# Side-chain substitutions in a minibinder for Peptidase E

The target was Peptidase E from *Actinopolymorpha cephalotaxi*.

Target sequence: MAGMGGVFLGGGGSVEDESALWSEFVKDGQRILYWPMALPTREHAFAERWLLGSLAPRGSFDVVMWSSVAGHGPEEMVGFDLVFIGGGNTYALLNDLQRHEFLEPTRQFVANGGSLYGGSAGAVLAGADISTAEPFDSNDVDLKDTSALNLLFGAVLQPHYEPSHDERLQNYAAETLTTVIAVPERCGLVVRDGQARNVAPATVAIFGPGAVHFRSAGEAWNL

Starting minibinder: MREEIRRFLERFLRAPPEERGRLVREFYDDSGRYNLREAREVIYEVAEENGVDPDELFRVIAAL

Here is the predicted structure of the unmutated complex.
């Protein structure tokens, strides 16, 4: 698993919806660091059990949950093959990482060959900025700096993509001069070496300033 | 899938204590089929309908 790193981003469906993506990053015997902090603390134990249930058909795993990165050192990440970032409120997720200076350590984990999965809010976090989440997630923590991991070479991510989002995303891309990668629930991205690939089965939409492109199942492109 | 999750929770709340662990294990065994967001929503709905603190419901289901 070491040296097989990459960034694996889900559109926010169930494990069955994302089965092609999960086949790309889930490897029997992985040591997994689970970050559930996009969810309220009351839900973390339930979410951990949920993840264990989702993983069980695919092998045996060592899953360690951090309810927050607070109190942890970045050196602890070295022992993991995969960081698994769950969904929920994207502002809460970014706030935890930002406040405790875990954005750069997470970038370094991936750069050093670690794998990162993000679904829904976790997928948004992988982009340059979380502001695509503004219509869907409340900024209850009054977060000012919405810069995120930027593992997508300046692009931002819209999970749960539906065609009804098109006008908003076209406007976002035009107004911010930023590419939006819009990922439906039944698909996901593998990002490695500056290339993204749509793992199927749905079509990914790419909203650039002044242009829209579509990436069908299995198609790869340079970010 | 929302209906299956709701049916589980209703069975769980009515089950005798000795049966609850089995029901919860069966539910988690199927977690890959359900969307976690939908499961969370239904848990909050059922807690409200039954006058149960959602903190307690999440805690109990996680512990079994």

All structures here were computed, and every effect on binding is a prediction drawn from the modelled interface rather than a measurement.

## 1. F27->K

The first design carried F27->K and underperformed the starting binder in silico by a wide margin. In the parent, F27 in the binder's second helix rested against the target's F46 and W50, two aromatic residues on a helical stretch. With lysine there, the complex could not be modelled reliably. A flexible, charged side chain was probably a poor replacement for a ring on such a greasy surface, and the substitution was dropped.

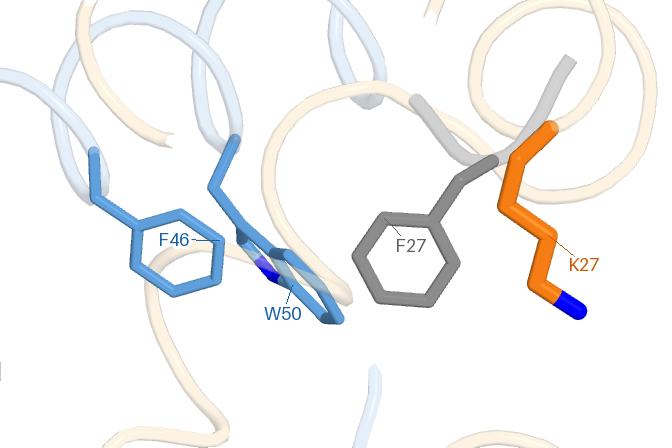
F27->K overlaid on the parent's pose, with the old side chain in gray, the new one in orange and the target's F46 and W50 in blue. These views use one predicted model apiece and draw its polar contacts as dashes; the text goes by what most predictions agree on, which may be fewer bonds.

## 2. L36->M, F58->M and I61->S

Together, L36->M, F58->M and I61->S gave a large predicted loss. All three original side chains touched the target's F46, L36 from the binder's third helix and the others from its fourth. M36 held on to the target's F46 and W50 and added A47. M58 still met the target's E43 and F46 but no longer R42, while S61 left F46 and only grazed R49.

Elsewhere, binder R40 gained contact with F46 as binder F27 lost it, and the binder loosened its hold on the target's E16 and R42. A weaker hydrophobic enclosure around F46 was a plausible cause, though no single substitution could be blamed. The parent stayed.

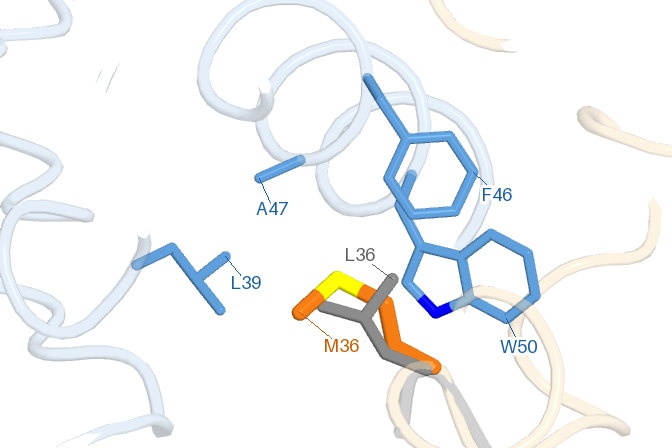
L36->M beside the target's L39, F46, A47 and W50.

## 3. I43->A

I43->A was expected to reduce affinity sharply. The isoleucine, in the binder's third helix, had leaned on the target's F46, and the alanine variant yielded no dependable binding pose. Trimming a branched side chain to a methyl group likely left a hollow beside that ring, and may have loosened the binder's own core as well. I43 was retained.

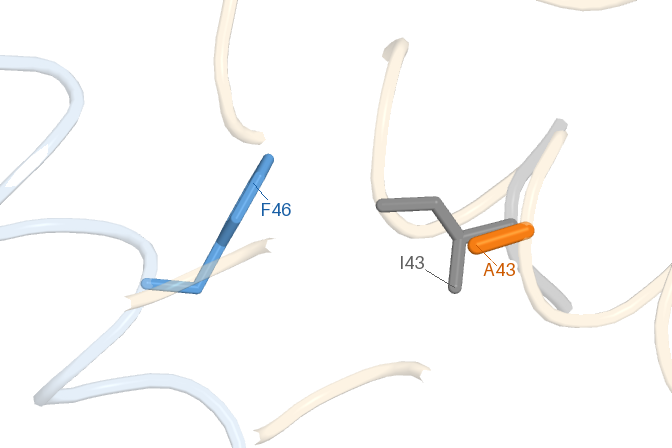
I43->A overlaid on the parent's pose, next to the target's F46.

## 4. G32->I and R37->N

The pair G32->I and R37->N was strongly disfavored by the calculation. Near the end of the binder's second helix, G32 had formed a backbone-to-backbone hydrogen bond with the target's E16. R37, in the third helix, had made a salt bridge to E185 in a target loop.

The variant's placement on the target was uncertain. Isoleucine may have crowded a spot where the backbones came close, and asparagine, shorter and neutral, could not replace the ion pair. Either might have explained the result, and neither was kept.

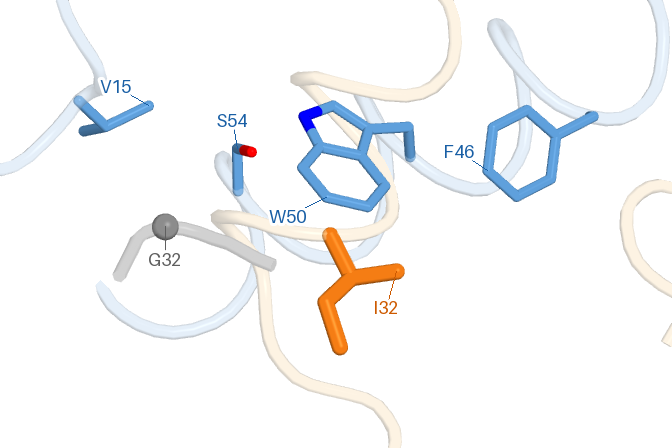
G32->I overlaid on the parent's pose, with the target's V15, F46, W50 and S54.

## 5. D55->A

With D55->A, the design was expected to be a stronger binder than its parent. D55, in the binder's fourth helix, had lain against the target's R42 and formed a salt bridge with it. Alanine kept the contact without the charge, and binder F58 slipped off R42.

The lost contacts did not explain the gain. Exposed salt bridges often contribute little once the cost of shedding water is paid, and alanine suits a helix better than aspartate, so the trade may have been a cheap one. This design became the parent.

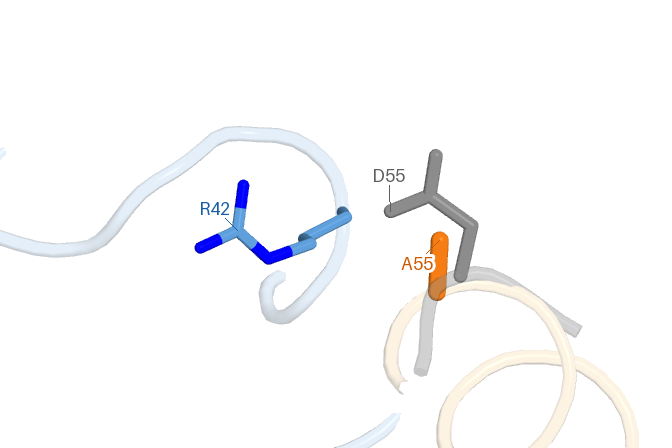
D55->A next to the target's R42.

## 6. Y34->I and R37->T

Combining Y34->I with R37->T produced a steep predicted loss. Binder Y34, in the loop between the second and third helices, had only brushed the target's S14 and W50 in this parent, while binder R37 had paired with the target's E185. No trustworthy pose emerged for the variant.

Once again a short, neutral residue had replaced R37, which suggested that its reach and charge mattered. It had a companion substitution both times, however, and here isoleucine could also have distorted the loop. Both changes were discarded.

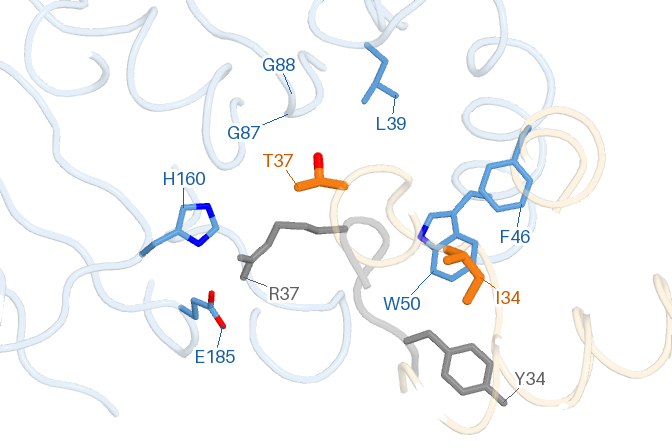
Y34->I and R37->T overlaid on the parent's pose, with target residues including W50, H160 and E185.

## 7. R33->K and N35->S

The design with R33->K and N35->S outperformed the parent in silico. At the end of the binder's second helix, R33 had made only glancing contact with the target's S14 and E16, whereas K33 settled against E16. In the following loop, N35 had touched the target's S14 and hydrogen-bonded to the backbone of G12. The smaller S35 gave up that bond and merely skimmed G12, G13, S14 and W50.

Binder R37 now lay against the target's H160 and hydrogen-bonded to it, although binder Y44 lost its packing against R42. Slimmer side chains may have let this region seat more comfortably, but their separate contributions were unknown. Both were carried forward.

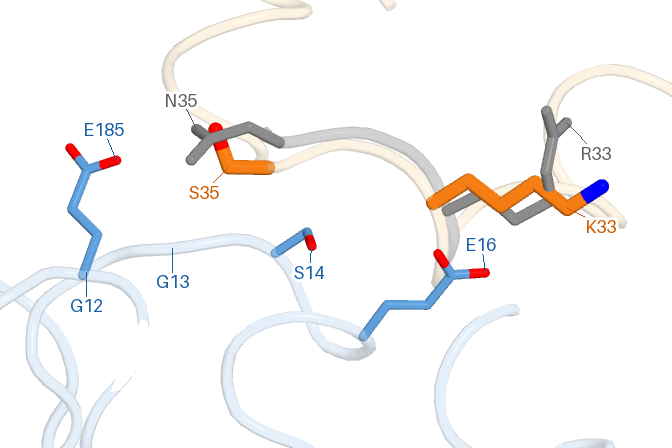
N35->S and R33->K near the target's G12, G13, S14, E16 and E185.

## 8. P17->D, Y28->F and R59->E

P17->D, Y28->F and R59->E were together expected to reduce affinity greatly. Of the three binder residues, only Y28 in the second helix had steady contacts, with the target's F46, R49 and W50. P17 sat earlier in that helix, and R59 in the fourth.

The variant could not be placed with confidence. Phenylalanine preserves the ring and removes only a hydroxyl, so the parent's contacts offered no clear reason for so large a drop. The parent was unchanged.

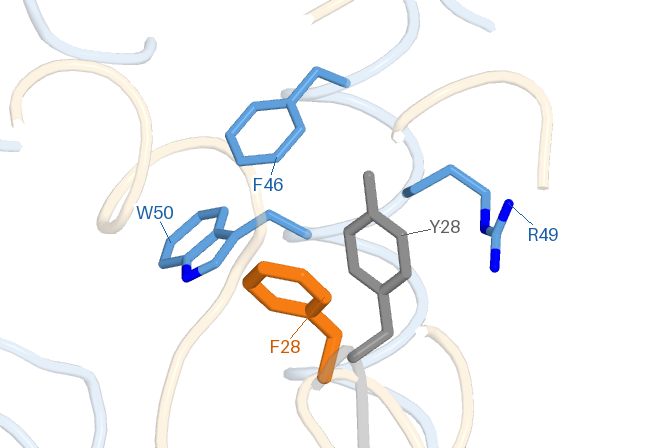
Y28->F overlaid on the parent's pose, facing the target's F46, R49 and W50.

## 9. Y28->Q and K33->Y

Introducing Y28->Q and K33->Y led to a heavy predicted loss. Binder Q28 hydrogen-bonded to both the side chain and the backbone of the target's R49, but gave up tyrosine's packing against F46, R49 and W50. Y33 rested on the target's E16 as lysine had, though without a complementary charge.

Binder S31 also came away from the target's G53 and S54, and binder R37 lost its hydrogen bond to H160. The new polar bonds apparently did not repay the lost aromatic surface, although position 33 may have shared the blame. Neither substitution survived.

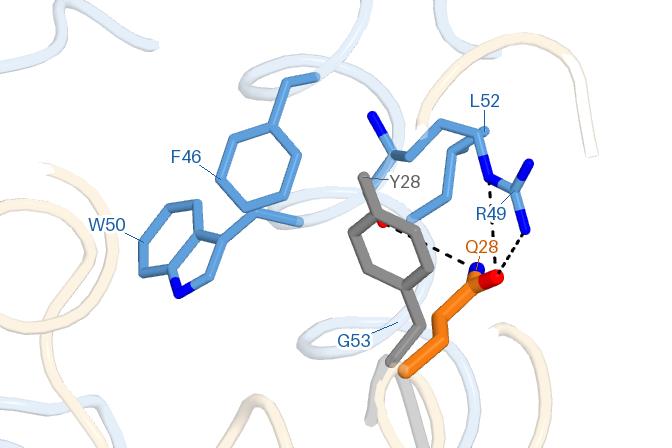
Y28->Q among the target's F46, R49, W50, L52 and G53.

## 10. Y28->F, E38->D and R59->E

A design bearing Y28->F, E38->D and R59->E fell far short of the parent in silico. Y28 had covered part of the target's F46, R49 and W50, while neither E38, in the binder's third helix, nor R59 had a lasting contact. There was no reliable new pose to inspect. Aspartate is a poorer helix former than glutamate, which might have contributed, but the cause remained open and the set was dropped.

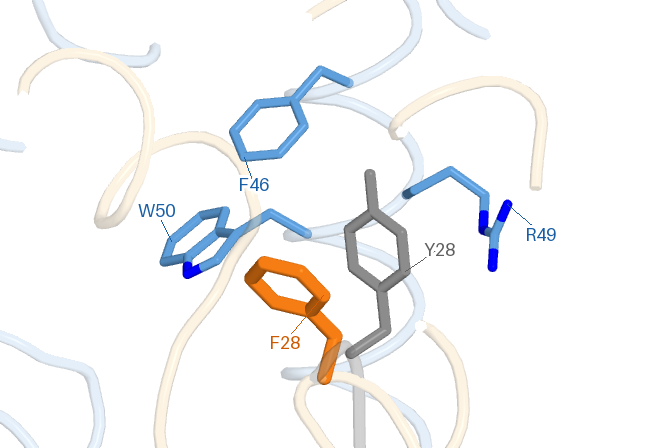
Y28->F superimposed on the parent complex, with the target's F46, R49 and W50.

## 11. Y34->A, L36->G and I43->V

The calculation heavily disfavored Y34->A, L36->G and I43->V in combination. In this parent, binder Y34 lay on the target's W50 and hydrogen-bonded to it through its own backbone. Binder L36 touched the target's F46, A47 and W50, and binder I43 touched F46.

All three side chains shrank, and no convincing complex resulted. The likely problem was lost hydrophobic bulk around the two target rings, perhaps compounded by glycine destabilizing the third helix. The parent stood.

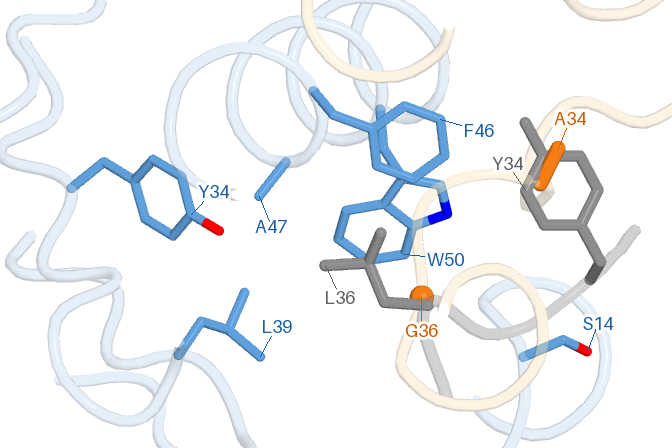
L36->G and Y34->A overlaid on the parent's pose, with the target's S14, Y34, L39, F46, A47 and W50.

## 12. P17->D and Y28->F

P17->D with Y28->F was expected to give a much weaker binder. This repeated design 8 without R59->E, and the pose was again uncertain, so that substitution was not required for the drop. Binder P17 had no regular contact to lose, and a ring remained at position 28 to face the target's F46, R49 and W50. The contacts left the outcome unexplained, and the pair was set aside.

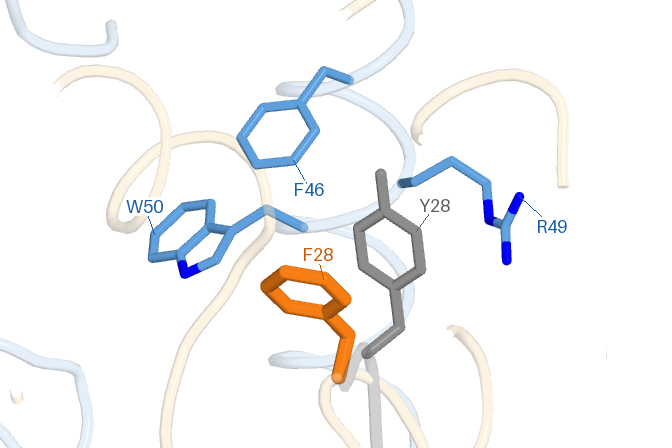
Y28->F placed on the parent's pose alongside the target's F46, R49 and W50.

## 13. Y28->F and P54->A

Pairing Y28->F with P54->A also brought a large predicted loss, with no well-defined binding mode. Unlike Y28 on its patch of target F46, R49 and W50, P54 at the start of the binder's fourth helix made no steady contact. Removing the proline could have altered how that helix began. Y28->F was common to several losses by now, but it had not been tested alone, and the parent was kept.

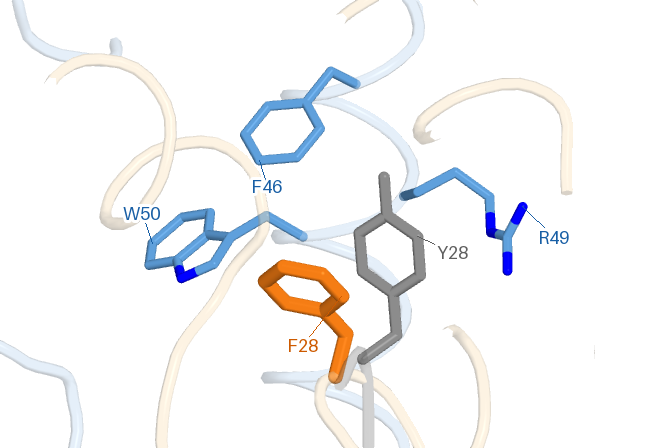
Y28->F shown in the parent's pose against the target's F46, R49 and W50.

## 14. Y28->F, D30->N and R59->E

Y28->F, D30->N and R59->E were jointly expected to enhance affinity. Binder F28 met the target's F46, R49 and W50 just as tyrosine had. Position 30, in the second helix, had no steady contact before or after. E59 reached the target's R42 and formed a salt bridge, a sensible pairing where arginine had offered only a like charge. Binder S31 gained a hydrogen bond to the backbone of the target's W50 and binder S35 settled on S14, while binder R40 lost its packing against E43.

The tyrosine hydroxyl was evidently dispensable in this setting. Yet designs 8 and 10 had also contained both F28 and E59, so the new salt bridge was no guarantee of a gain. D30->N was the new ingredient, but it was never isolated and no contact explained its role. All three passed into the new parent.

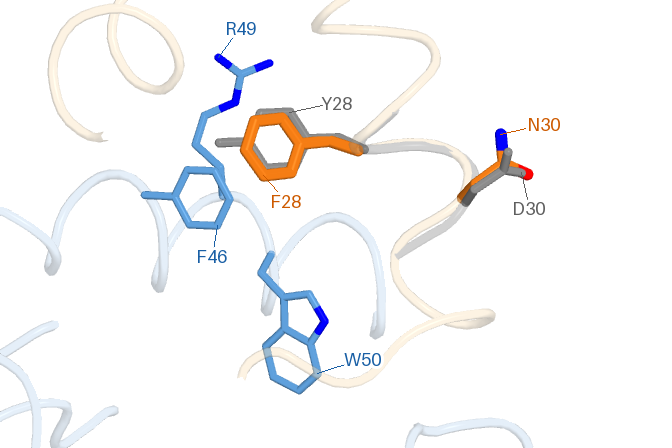
Y28->F and D30->N, with the target's F46, R49 and W50.

## 15. D53->T and A55->D

D53->T with A55->D left the predicted affinity about the same. D53, in the loop before the binder's fourth helix, had formed a salt bridge with the target's R42, and threonine lost that contact. Where A55 had simply touched R42, D55 added a salt bridge, but it also brought negative charge close to the target's E43.

One ion pair had in effect been exchanged for another, and the changes may have cancelled. Repulsion from E43 also offered a possible reason why removing D55 had helped in design 5. The parent was retained.

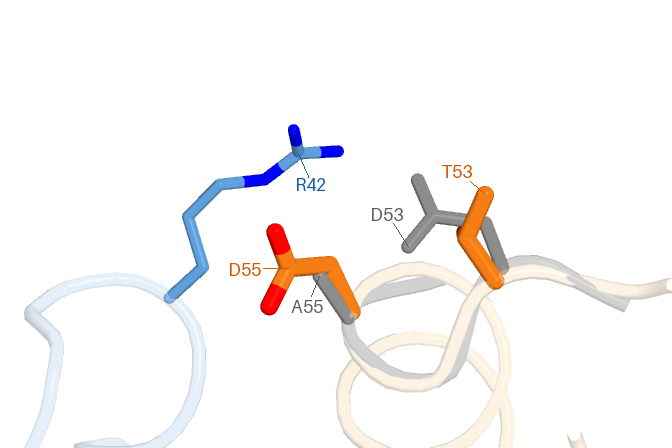
A55->D and D53->T around the target's R42.

## What the predictions favor for this target

Design 14 was the best overall, carrying Y28->F, D30->N, R33->K, N35->S, D55->A and R59->E. It far outperformed the starting binder in silico, and its interface was modelled with confidence.

Final minibinder: MREEIRRFLERFLRAPPEERGRLVREFFDNSGKYSLREAREVIYEVAEENGVDPAELFEVIAAL

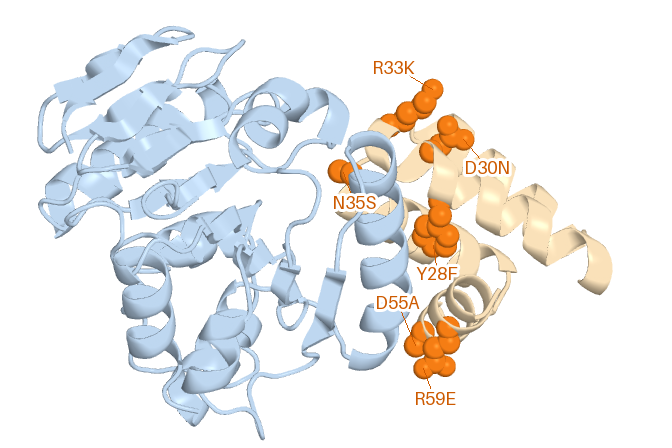
The whole final complex, with the target in pale blue, the binder in pale orange and the side chains that differ from the start as orange spheres.

Above all, the predictions favor a hydrophobic enclosure for the target's F46 and W50. Binder F27, F28, L36, A39, I43, F58, I61 and A62 surrounded F46, while F28, S31, Y34 and L36 covered W50. The clearest evidence was for a ring at 27 and a bulky aliphatic side chain at 43, the two positions in this cluster tested alone. Position 28 appeared to need a ring too, although phenylalanine worked in only one combination.

Around that core, the favored design placed small residues at binder positions 31, 32 and 35, close to the target's surface, and K33 against the target's E16. Its charges were complementary: binder R37 met the target's E185 and H160, R40 met E43 with Y44 hydrogen-bonding alongside, and D53 and E59 met R42. Alanine sufficed at binder position 55.

The calculations argue against shrinking the hydrophobic cluster or putting charged or polar side chains into it. More tentatively, they disfavor bulk at binder position 32, a short neutral residue at 37, and an acid that approaches the target's E43 on its way to R42.